The site in question on this cyanobacterial Nif11 domain-containing protein poses a mixed chemical problem. Greasy side chains on its helices and loops sit right beside amides and charged groups, so an antibody has to cover nonpolar surface while compensating any polar group it takes away from water.

Target sequence: MQQQLSQRSHLMEALDEVKASNQCNMFDRTCVIQAMQNLGYIEEADWLEANKDNYLDILIGEYQQWMQDNEPESLAQQLARETGLKVIVE

Starting Fv: VH: EVQLVESGGGLVQPGRSLRLSCTASGFTFSKYWMSWVRQAPGKGLEWVAEISIKSGSLHTEYAESVKGRFTISRDDSKSIVYLQMNSLRTEDTALYYCTRNVNNFARDEETGKVFEGVWGKGTTVTVSS VL: DIQMTQSPSSVSASVGDRVTITCRASQSVDEGLNWYQQKPGKAPKLLIYAASYLSSGVPSRFSGSGSGTDFTLTISSLQPEDFASYFCQQDSGGRSTFGGGTKVEME

The predicted pose of the binder on its target:
């Protein structure tokens, strides 16, 4: 069985690209689905159409969390990773 | 601190023009859709206009009552949103608020904040003969 | 345009009361509904976005519910600072619209 996590990350990326494209009010599910289709996220658009009742819960909960989880790495964090020096964050 | 400060209001005669400005600070202005909302004395809130972030497909939208007379625009280099109001009528008399939209779900890469409603204090426009 | 019908237009209440305000949309707005509080001489303050999510710093006595066309704002135990006007706003696409407002005033 294909993992929901894999499909979910593609859905989150599709949402992020729709937001970045500036085509839609993100509360407008119909516009978002059409924008996904226009951007080439056909499977994600079809999935969202089939799960339409959950759209704003996905947007507000899951996508908001996804954006936080994909926050750009800070310079201090990057330096710690690249040099192996311990950063005191605890 | 996130702030919106409106200016440019005043007393004008019907048929004249006025330009409102809203100066934003404390967030990455270019990543947010912006709106104007007005409130006539003793009345409720009326959405006036919105503008998207700049892209190849800039979006603007207007309330029917102002369409063709008002123009919303933005200058991302100055962090300012404008409302050009032409052919003013007495029914345009109101306190005009600048707002930062939540509907585009913008995230400030440096602060990480999302889904905050932000309103300015408003600027008063009085259209009277 | 989507009409937002807000009721009641006013309510008289006492500290400690449970207050319920409703909004009805002329067509489905899914969960694209916000609630605002406005005190005299002040800008509106966002209380709830997406029908049920509390904005940062909003006390937990405020709650929102609903989806589609029927929405409710509830104040579970009214406090002195809650006497104000309340507005719903649909922001589900196209032109946004506000409800007519509800004034919550001291009995």
């Amino acid at each position: 069985m294909q993992q929901q996590l894999s499909q979910r990350s593609h859905l989150m990326e599709a949402l992020d690209e729709v937001k970045a494209s500036n085509q839609c009010n993100m509360f407008d599910r119909t516009c978002v689905i059409q924008a996904m289709q226009n951007l080439g996220y056909i499977e994600e658009a079809d999935w969202l159409e089939a799960n339409k009742d959950n759209y704003l819960d996905i947007l507000i909960g899951e996508y908001q969390q996804w954006m936080q989880d994909n926050e750009p790495e800070s310079l201090a964090q990057q330096l710690a990773r690249e040099t192996g020096l311990k950063v005191i964050v605890e | 601190e996130v702030q919106l400060v409106e200016s440019g209001g005043g007393l004008v005669q019907p048929g004249r023009s006025l330009r409102l400005s809203c100066t934003a600070s404390g967030f990455t202005f270019s990543k947010y859709w912006m709106s104007w909302v007005r409130q006539a004395p003793g009345k409720g809130l009326e959405w006036v206009a919105e503008i998207s972030i700049k892209s190849g497909s800039l979006h603007t939208e207007y309330a029917e009552s102002v369409k063709g007379r008002f123009t919303i625009s933005r200058d991302d280099s100055k962090s300012i949103v404008y409302l050009q109001m032409n052919s003013l009528r007495t029914e345009d008399t109101a306190l005009y608020y600048c707002t930062r939209n939540v509907n585009n779900f913008a995230r400030d890469e440096e602060t990480g904040k999302v889904f905050e409603g932000v309103w300015g204090k408003g600027t008063t426009v009085t259209v009277s003969s | 345009d989507i009409q937002m019908t807000q009721s009641p237009s006013s309510v008289s209440a006492s500290v400690g009361d449970r207050v319920t305000i409703t909004c009805r949309a002329s067509q489905s707005v899914d969960e694209g509904l916000n609630w605002y509080q406005q005190k005299p001489g002040k800008a509106p303050k966002l209380l709830i976005y997406a029908a049920s999510y509390l904005s940062s710093g909003v006390p937990s006595r405020f709650s929102g519910s609903g989806s589609g066309t029927d929405f409710t704002l509830t104040i579970s135990s009214l406090q002195p600072e809650d006497f104000a006007s309340y507005f719903c706003q649909q922001d589900s696409g196209g032109r946004s619209t506000f409800g007519g407002g509800t004034k919550v005033e001291m009995e």

Every structure and binding effect here was computed, and none was measured. Numbering is sequential along each chain, with no antibody scheme, and binder residues are marked VH or VL. Each mutant was made from, and compared with, the baseline, meaning the best design up to that point.

## VH F115T

The model said VH F115T left the interface about as strong as before. In CDR-H3, VH Phe115 had rested against target Ile60, whereas the smaller threonine found no lasting partner. That ring contact apparently contributed little in this background, and the baseline was kept.

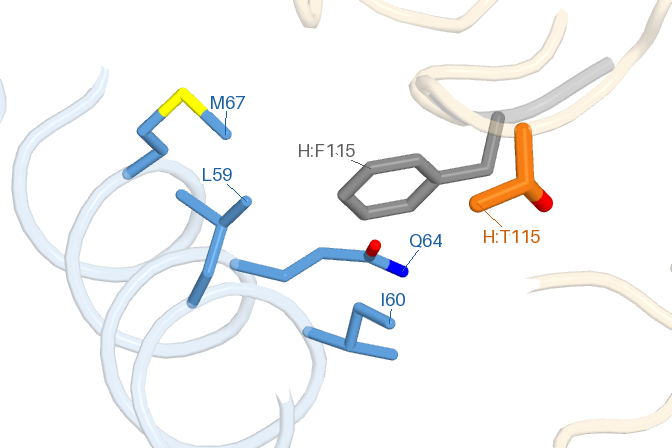
VH F115T with the old side chain in gray, the new one in orange, and target Leu59, Ile60, Gln64 and Met67 in blue. These views use one predicted model apiece and draw its polar contacts as dashes; the description keeps to bonds found in a majority of the models.

## VL E31M

With VL E31M, predicted binding came out about equal to the baseline. Methionine at this CDR-L1 position lay against target Leu56, just as glutamate had, while the backbone of VL Asp91 lost its hydrogen bond to target Asn25. Removing the charge brought no new partners, and the mutation was not adopted.

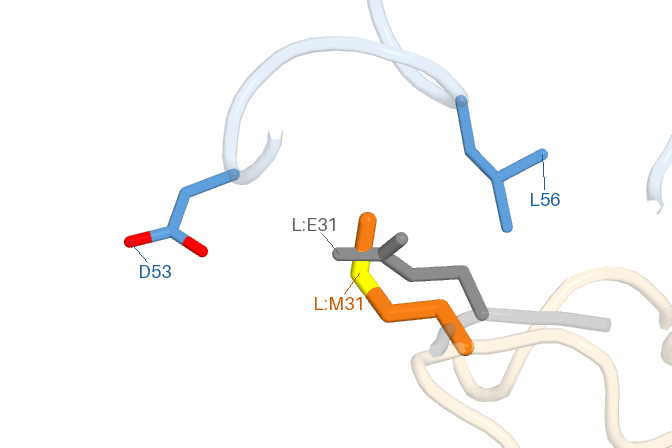
VL E31M beside target Asp53 and Leu56.

## VH L58V

In terms of predicted binding, VH L58V was neither a gain nor a loss. Neither leucine nor valine at this CDR-H2 position made sustained contact with the target, which probably explains the indifference. Leucine stayed.

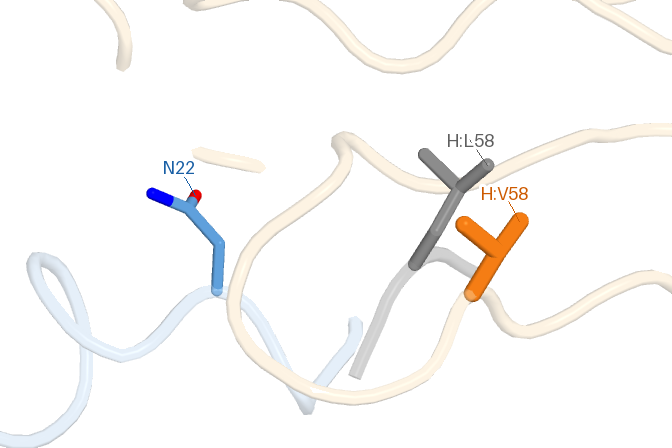
VH L58V shown with target Asn22.

## VH N104E

Modelled in complex with the target, VH N104E seemed no different as a binder. The CDR-H3 asparagine had only grazed target Lys19 and Met26, and glutamate formed a salt bridge with that lysine. VH Ser55 also gained a hydrogen bond to the backbone of target Ala20. However, VH Asn103 lost its main-chain hydrogen bond with target Met26, and VL Tyr49 came off target Ile60. Gains and losses may have cancelled, and the baseline stood.

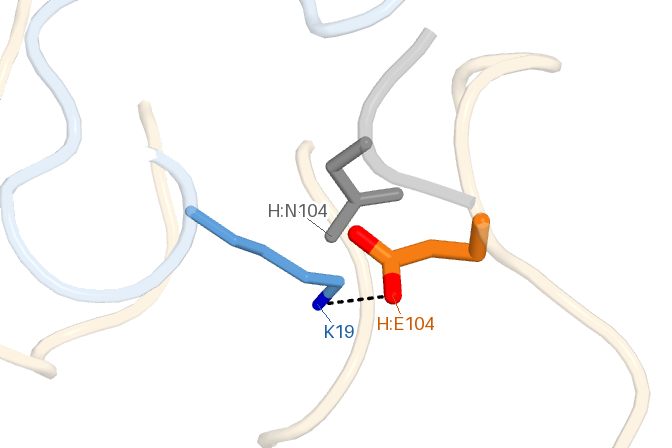
VH N104E and target Lys19, with the old binder overlaid on the new pose.

## VH E109K

According to the model, VH E109K left binding essentially unchanged. Neither charge at this CDR-H3 position engaged the target consistently. The bond from VH Ser55 to target Ala20 appeared again without evident benefit, so glutamate was retained.

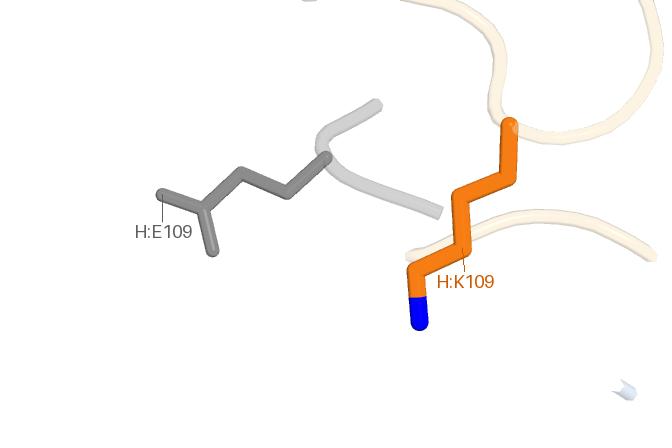
VH E109K with the old binder overlaid on the new pose and no target residue near enough to draw.

## VH N103M

With VH N103M, computed binding was roughly level with the baseline. The CDR-H3 asparagine had touched target Asn25 and Phe27 and shared a backbone hydrogen bond with target Met26. Methionine kept only the phenylalanine contact. Its greasier side chain may have offset the losses, but it was not carried forward.

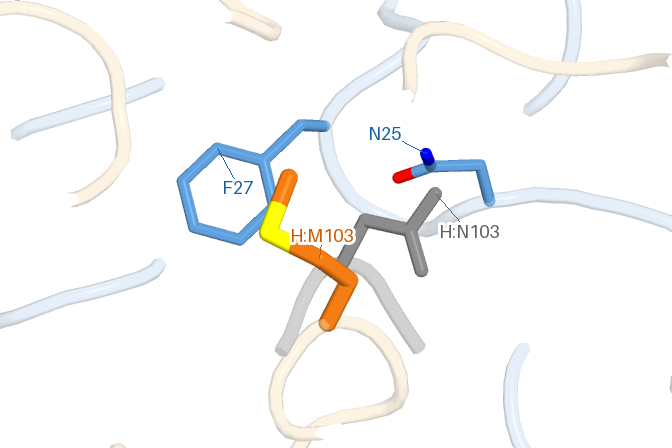
VH N103M next to target Asn25 and Phe27.

## VL G32F

For predicted binding, VL G32F was a draw. The CDR-L1 glycine had scarcely reached target Leu56, whereas phenylalanine met target Phe27, Tyr55 and Leu56, and VH Trp33 settled against target Asn22. The contacts do not explain why this extra packing earned nothing. The starting design remained the baseline.

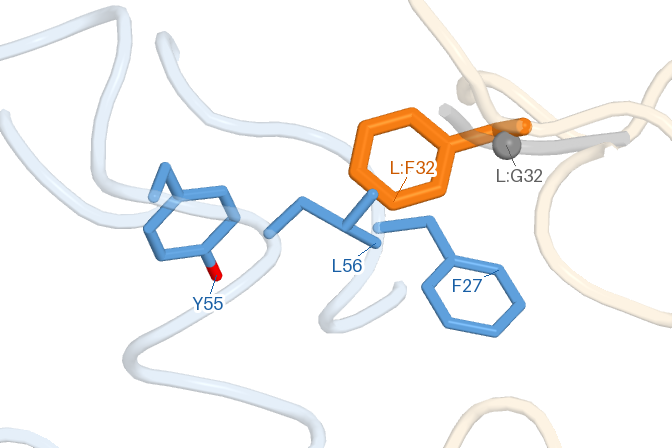
VL G32F among target Phe27, Tyr55 and Leu56.

## VL E31L

The model said VL E31L greatly strengthened the interface, and this mutant became the baseline. Glutamate had contacted only target Leu56, but leucine also reached target Phe27 and Arg29. Elsewhere, VH Trp33 and VH Ser52 packed against target Asn22, and VH Ser55 bonded to the backbone of target Ala20. Hydrogen bonds from VH Trp33 to target Asn22 and from the VL Asp91 side chain to target Asn25 were lost, as was the contact of VL Tyr49 with target Ile60.

An aromatic ring, a leucine and the aliphatic stem of an arginine make good surroundings for a nonpolar side chain. Since methionine had made no difference, though, leucine's compact, branched shape probably mattered too.

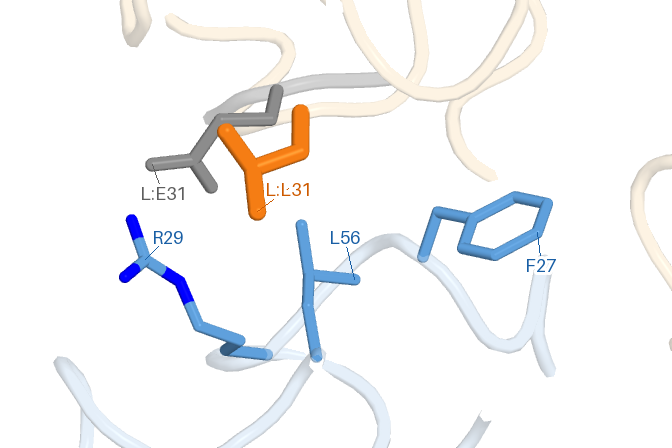
VL E31L with target Phe27, Arg29 and Leu56, the old binder overlaid on the new pose.

## VH N103Y

With VH N103Y, predicted binding came out weaker than the baseline. Tyrosine kept the contact with target Asn25 and added target Phe27, but the backbone bond to target Met26 disappeared, and VH Phe105 left target Ile60. Methionine had lost the same bond without penalty on the earlier baseline, so the bulky ring disturbing nearby CDR-H3 packing is a plausible cause. Asparagine stayed.

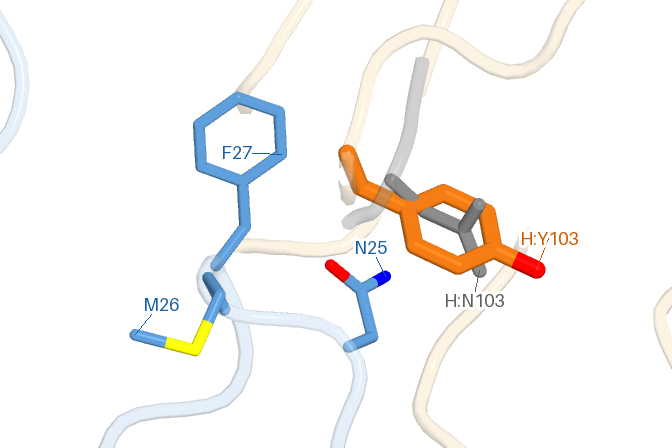
VH N103Y beside target Asn25, Met26 and Phe27.

## VL L31F

In terms of predicted binding, VL L31F was a step backward. Phenylalanine held on to target Leu56 but gave up target Phe27 and Arg29, and VL Asp30 stopped packing against target Asp28. The rigid ring presumably could not fit where leucine did, which again pointed to shape over hydrophobicity alone. Leucine was kept.

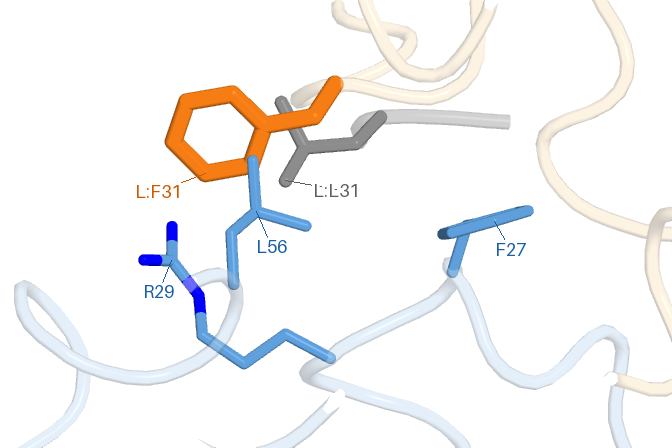
VL L31F shown with target Phe27, Arg29 and Leu56.

## VL G32E

The modelled VL G32E mutant looked like a much weaker binder and was dropped. On this baseline, glycine had only brushed target Asn25 and Phe27. Glutamate pressed against target Phe27 and Asp28 and hydrogen-bonded to the aspartate's backbone, bringing two negative charges together. Meanwhile, VL Asp30 moved off target Asp28 and lost its bond to the backbone of target Arg29.

A new salt bridge from VH Arg107 to target Glu71 and a restored bond from VL Asp91 to target Asn25 did not compensate. Phenylalanine had been tolerated here, albeit on the starting design, so charge and the displaced neighbour seem likelier culprits than size alone.

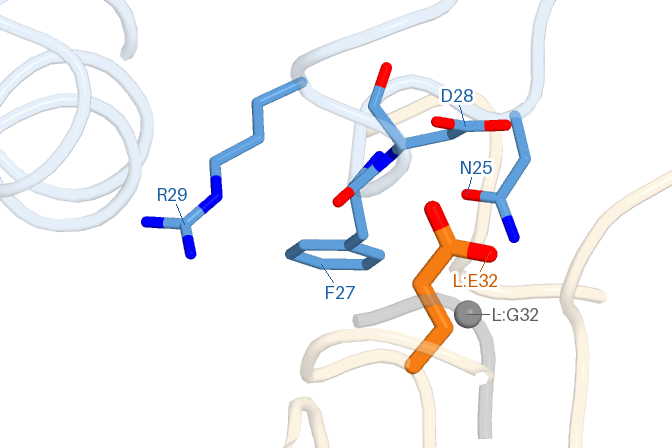
VL G32E near target Asn25, Phe27, Asp28 and Arg29.

## VL D30G

The model said VL D30G severely weakened the interface. Despite lying against the like-charged target Asp28, this CDR-L1 aspartate had held target Arg29 through packing, a salt bridge and a hydrogen bond to its backbone. The glycine mutant could not be placed reliably, so its contacts cannot be interpreted. Loss of a polar anchor is a reasonable guess, and aspartate stayed.

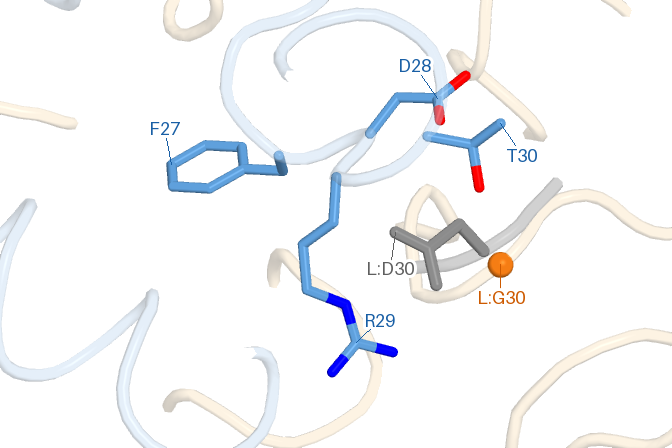
VL D30G laid onto the earlier design's pose, with target Phe27, Asp28, Arg29 and Thr30.

## VL Y53R

With VL Y53R, predicted binding came out stronger than the baseline. The CDR-L2 tyrosine had covered target Leu56 and Ile60. Arginine preserved both contacts and added a salt bridge to target Asp57. It likely suited this helix because its long stem could cover nonpolar surface while its charged tip met the acid. The baseline now carried VL E31L and VL Y53R.

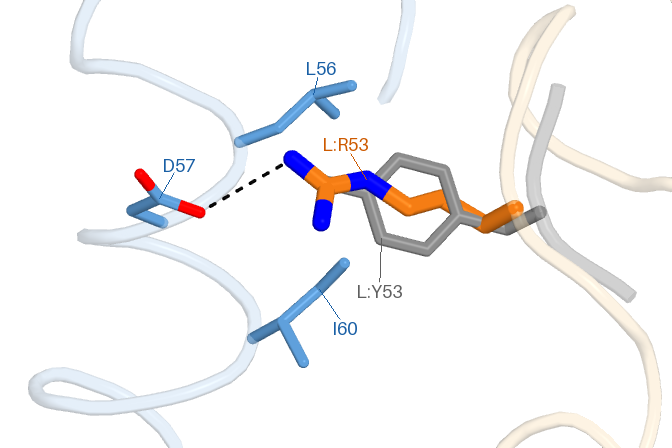
VL Y53R alongside target Leu56, Asp57 and Ile60.

## VH I53T

As far as computed binding went, VH I53T neither helped nor hurt. Threonine kept this CDR-H2 position's backbone hydrogen bond to target Asn22 and added one from its hydroxyl. VH Asn103 also reached target Phe27, and the VH Phe105 backbone bonded to target Lys19. New hydrogen bonds often just replace those made with water, which may have happened here. Isoleucine was retained.

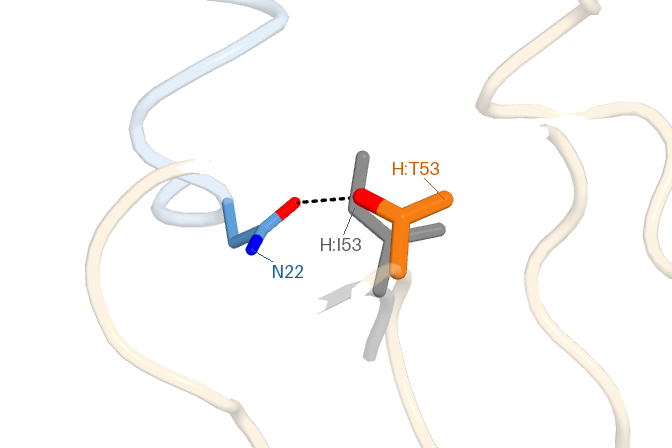
VH I53T next to target Asn22.

## VH N104E on the updated baseline

Modelled in this background, VH N104E appeared to be a weaker binder and was set aside. Glutamate again turned a glancing contact with target Lys19 into a salt bridge, and VH Asn103 again lost its backbone bond with target Met26. This time VL Ser92 also lost a hydrogen bond to target Asp28, and the VH Ser55 bond was already present, so it could not be gained. Those differences may have tipped a previously even trade.

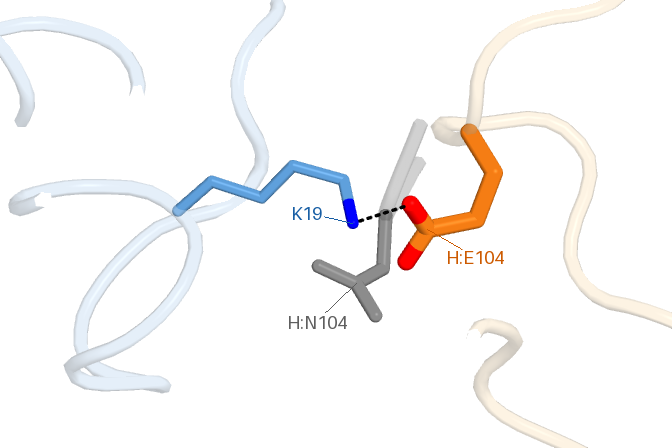
VH N104E shown with target Lys19.

## VL D30Y

The model said VL D30Y weakened the interface sharply, so the baseline stood. Tyrosine leaned on target Arg29 and Asp53 but made neither the salt bridge nor the hydrogen bond that aspartate had, and the Fv shifted. VH Trp33 picked up target Cys24 and Asn25, VL Ala50 met target Ile60, and VH Glu109 moved away from target Glu71. In exchange, VH Ser52 lost its packing with target Asn22, and VH Ser55 its bond to target Ala20. Together with the glycine result, this suggested that the carboxylate itself mattered.

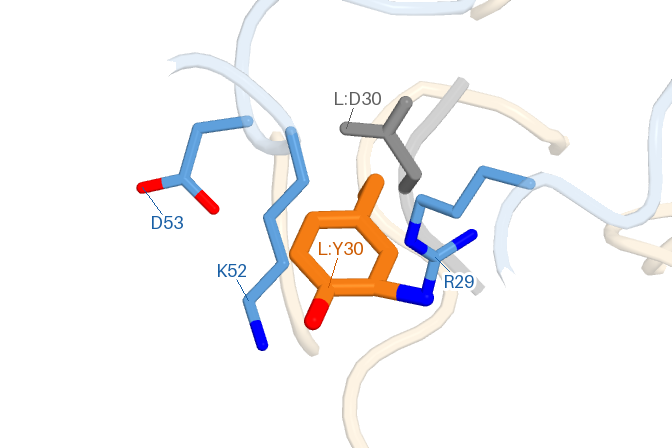
VL D30Y with target Arg29, Lys52 and Asp53, the old binder overlaid on the new pose.

## What the predictions favor

The best design combined VL E31L and VL Y53R. Its predicted binding was far better than the start's, although confidence in the modelled interface was only moderate.

Final Fv: VH: EVQLVESGGGLVQPGRSLRLSCTASGFTFSKYWMSWVRQAPGKGLEWVAEISIKSGSLHTEYAESVKGRFTISRDDSKSIVYLQMNSLRTEDTALYYCTRNVNNFARDEETGKVFEGVWGKGTTVTVSS VL: DIQMTQSPSSVSASVGDRVTITCRASQSVDLGLNWYQQKPGKAPKLLIYAASRLSSGVPSRFSGSGSGTDFTLTISSLQPEDFASYFCQQDSGGRSTFGGGTKVEME

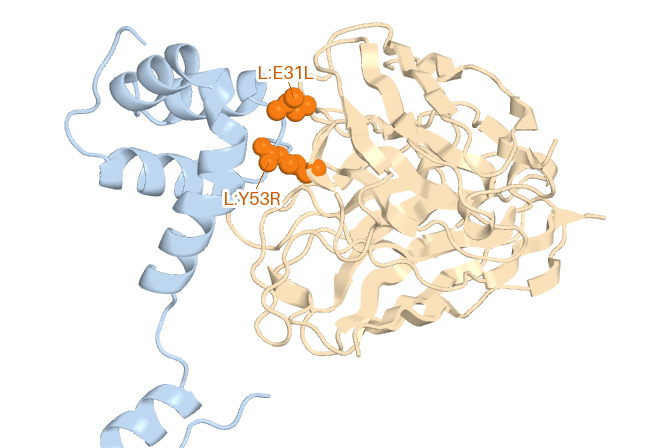
The final complex, with the target in pale blue, the binder in pale orange, and VL Leu31 and VL Arg53 as orange spheres.

The clearest predicted preferences were in VL: an aspartate at 30 to hold target Arg29, a leucine at 31 to fit among target Phe27, Arg29 and Leu56, and an arginine at 53 to cover target Leu56 and Ile60 while pairing with target Asp57. In VH, CDR-H2 hydrogen-bonded to target Asn22, and VH Asn103 paired with the backbone of target Met26. VH Phe105 lay across target Met26, Leu59, Ile60, Tyr63 and Gln64, though no mutant tested it.

The predictions argue against removing the acid at VL 30, adding one at VL 32 beside target Asp28, or placing aromatic rings at VL 31 or VH 103. They favor new salt bridges that preserve existing contacts, as at VL 53, over those that come at a neighbour's expense, as at VH 104.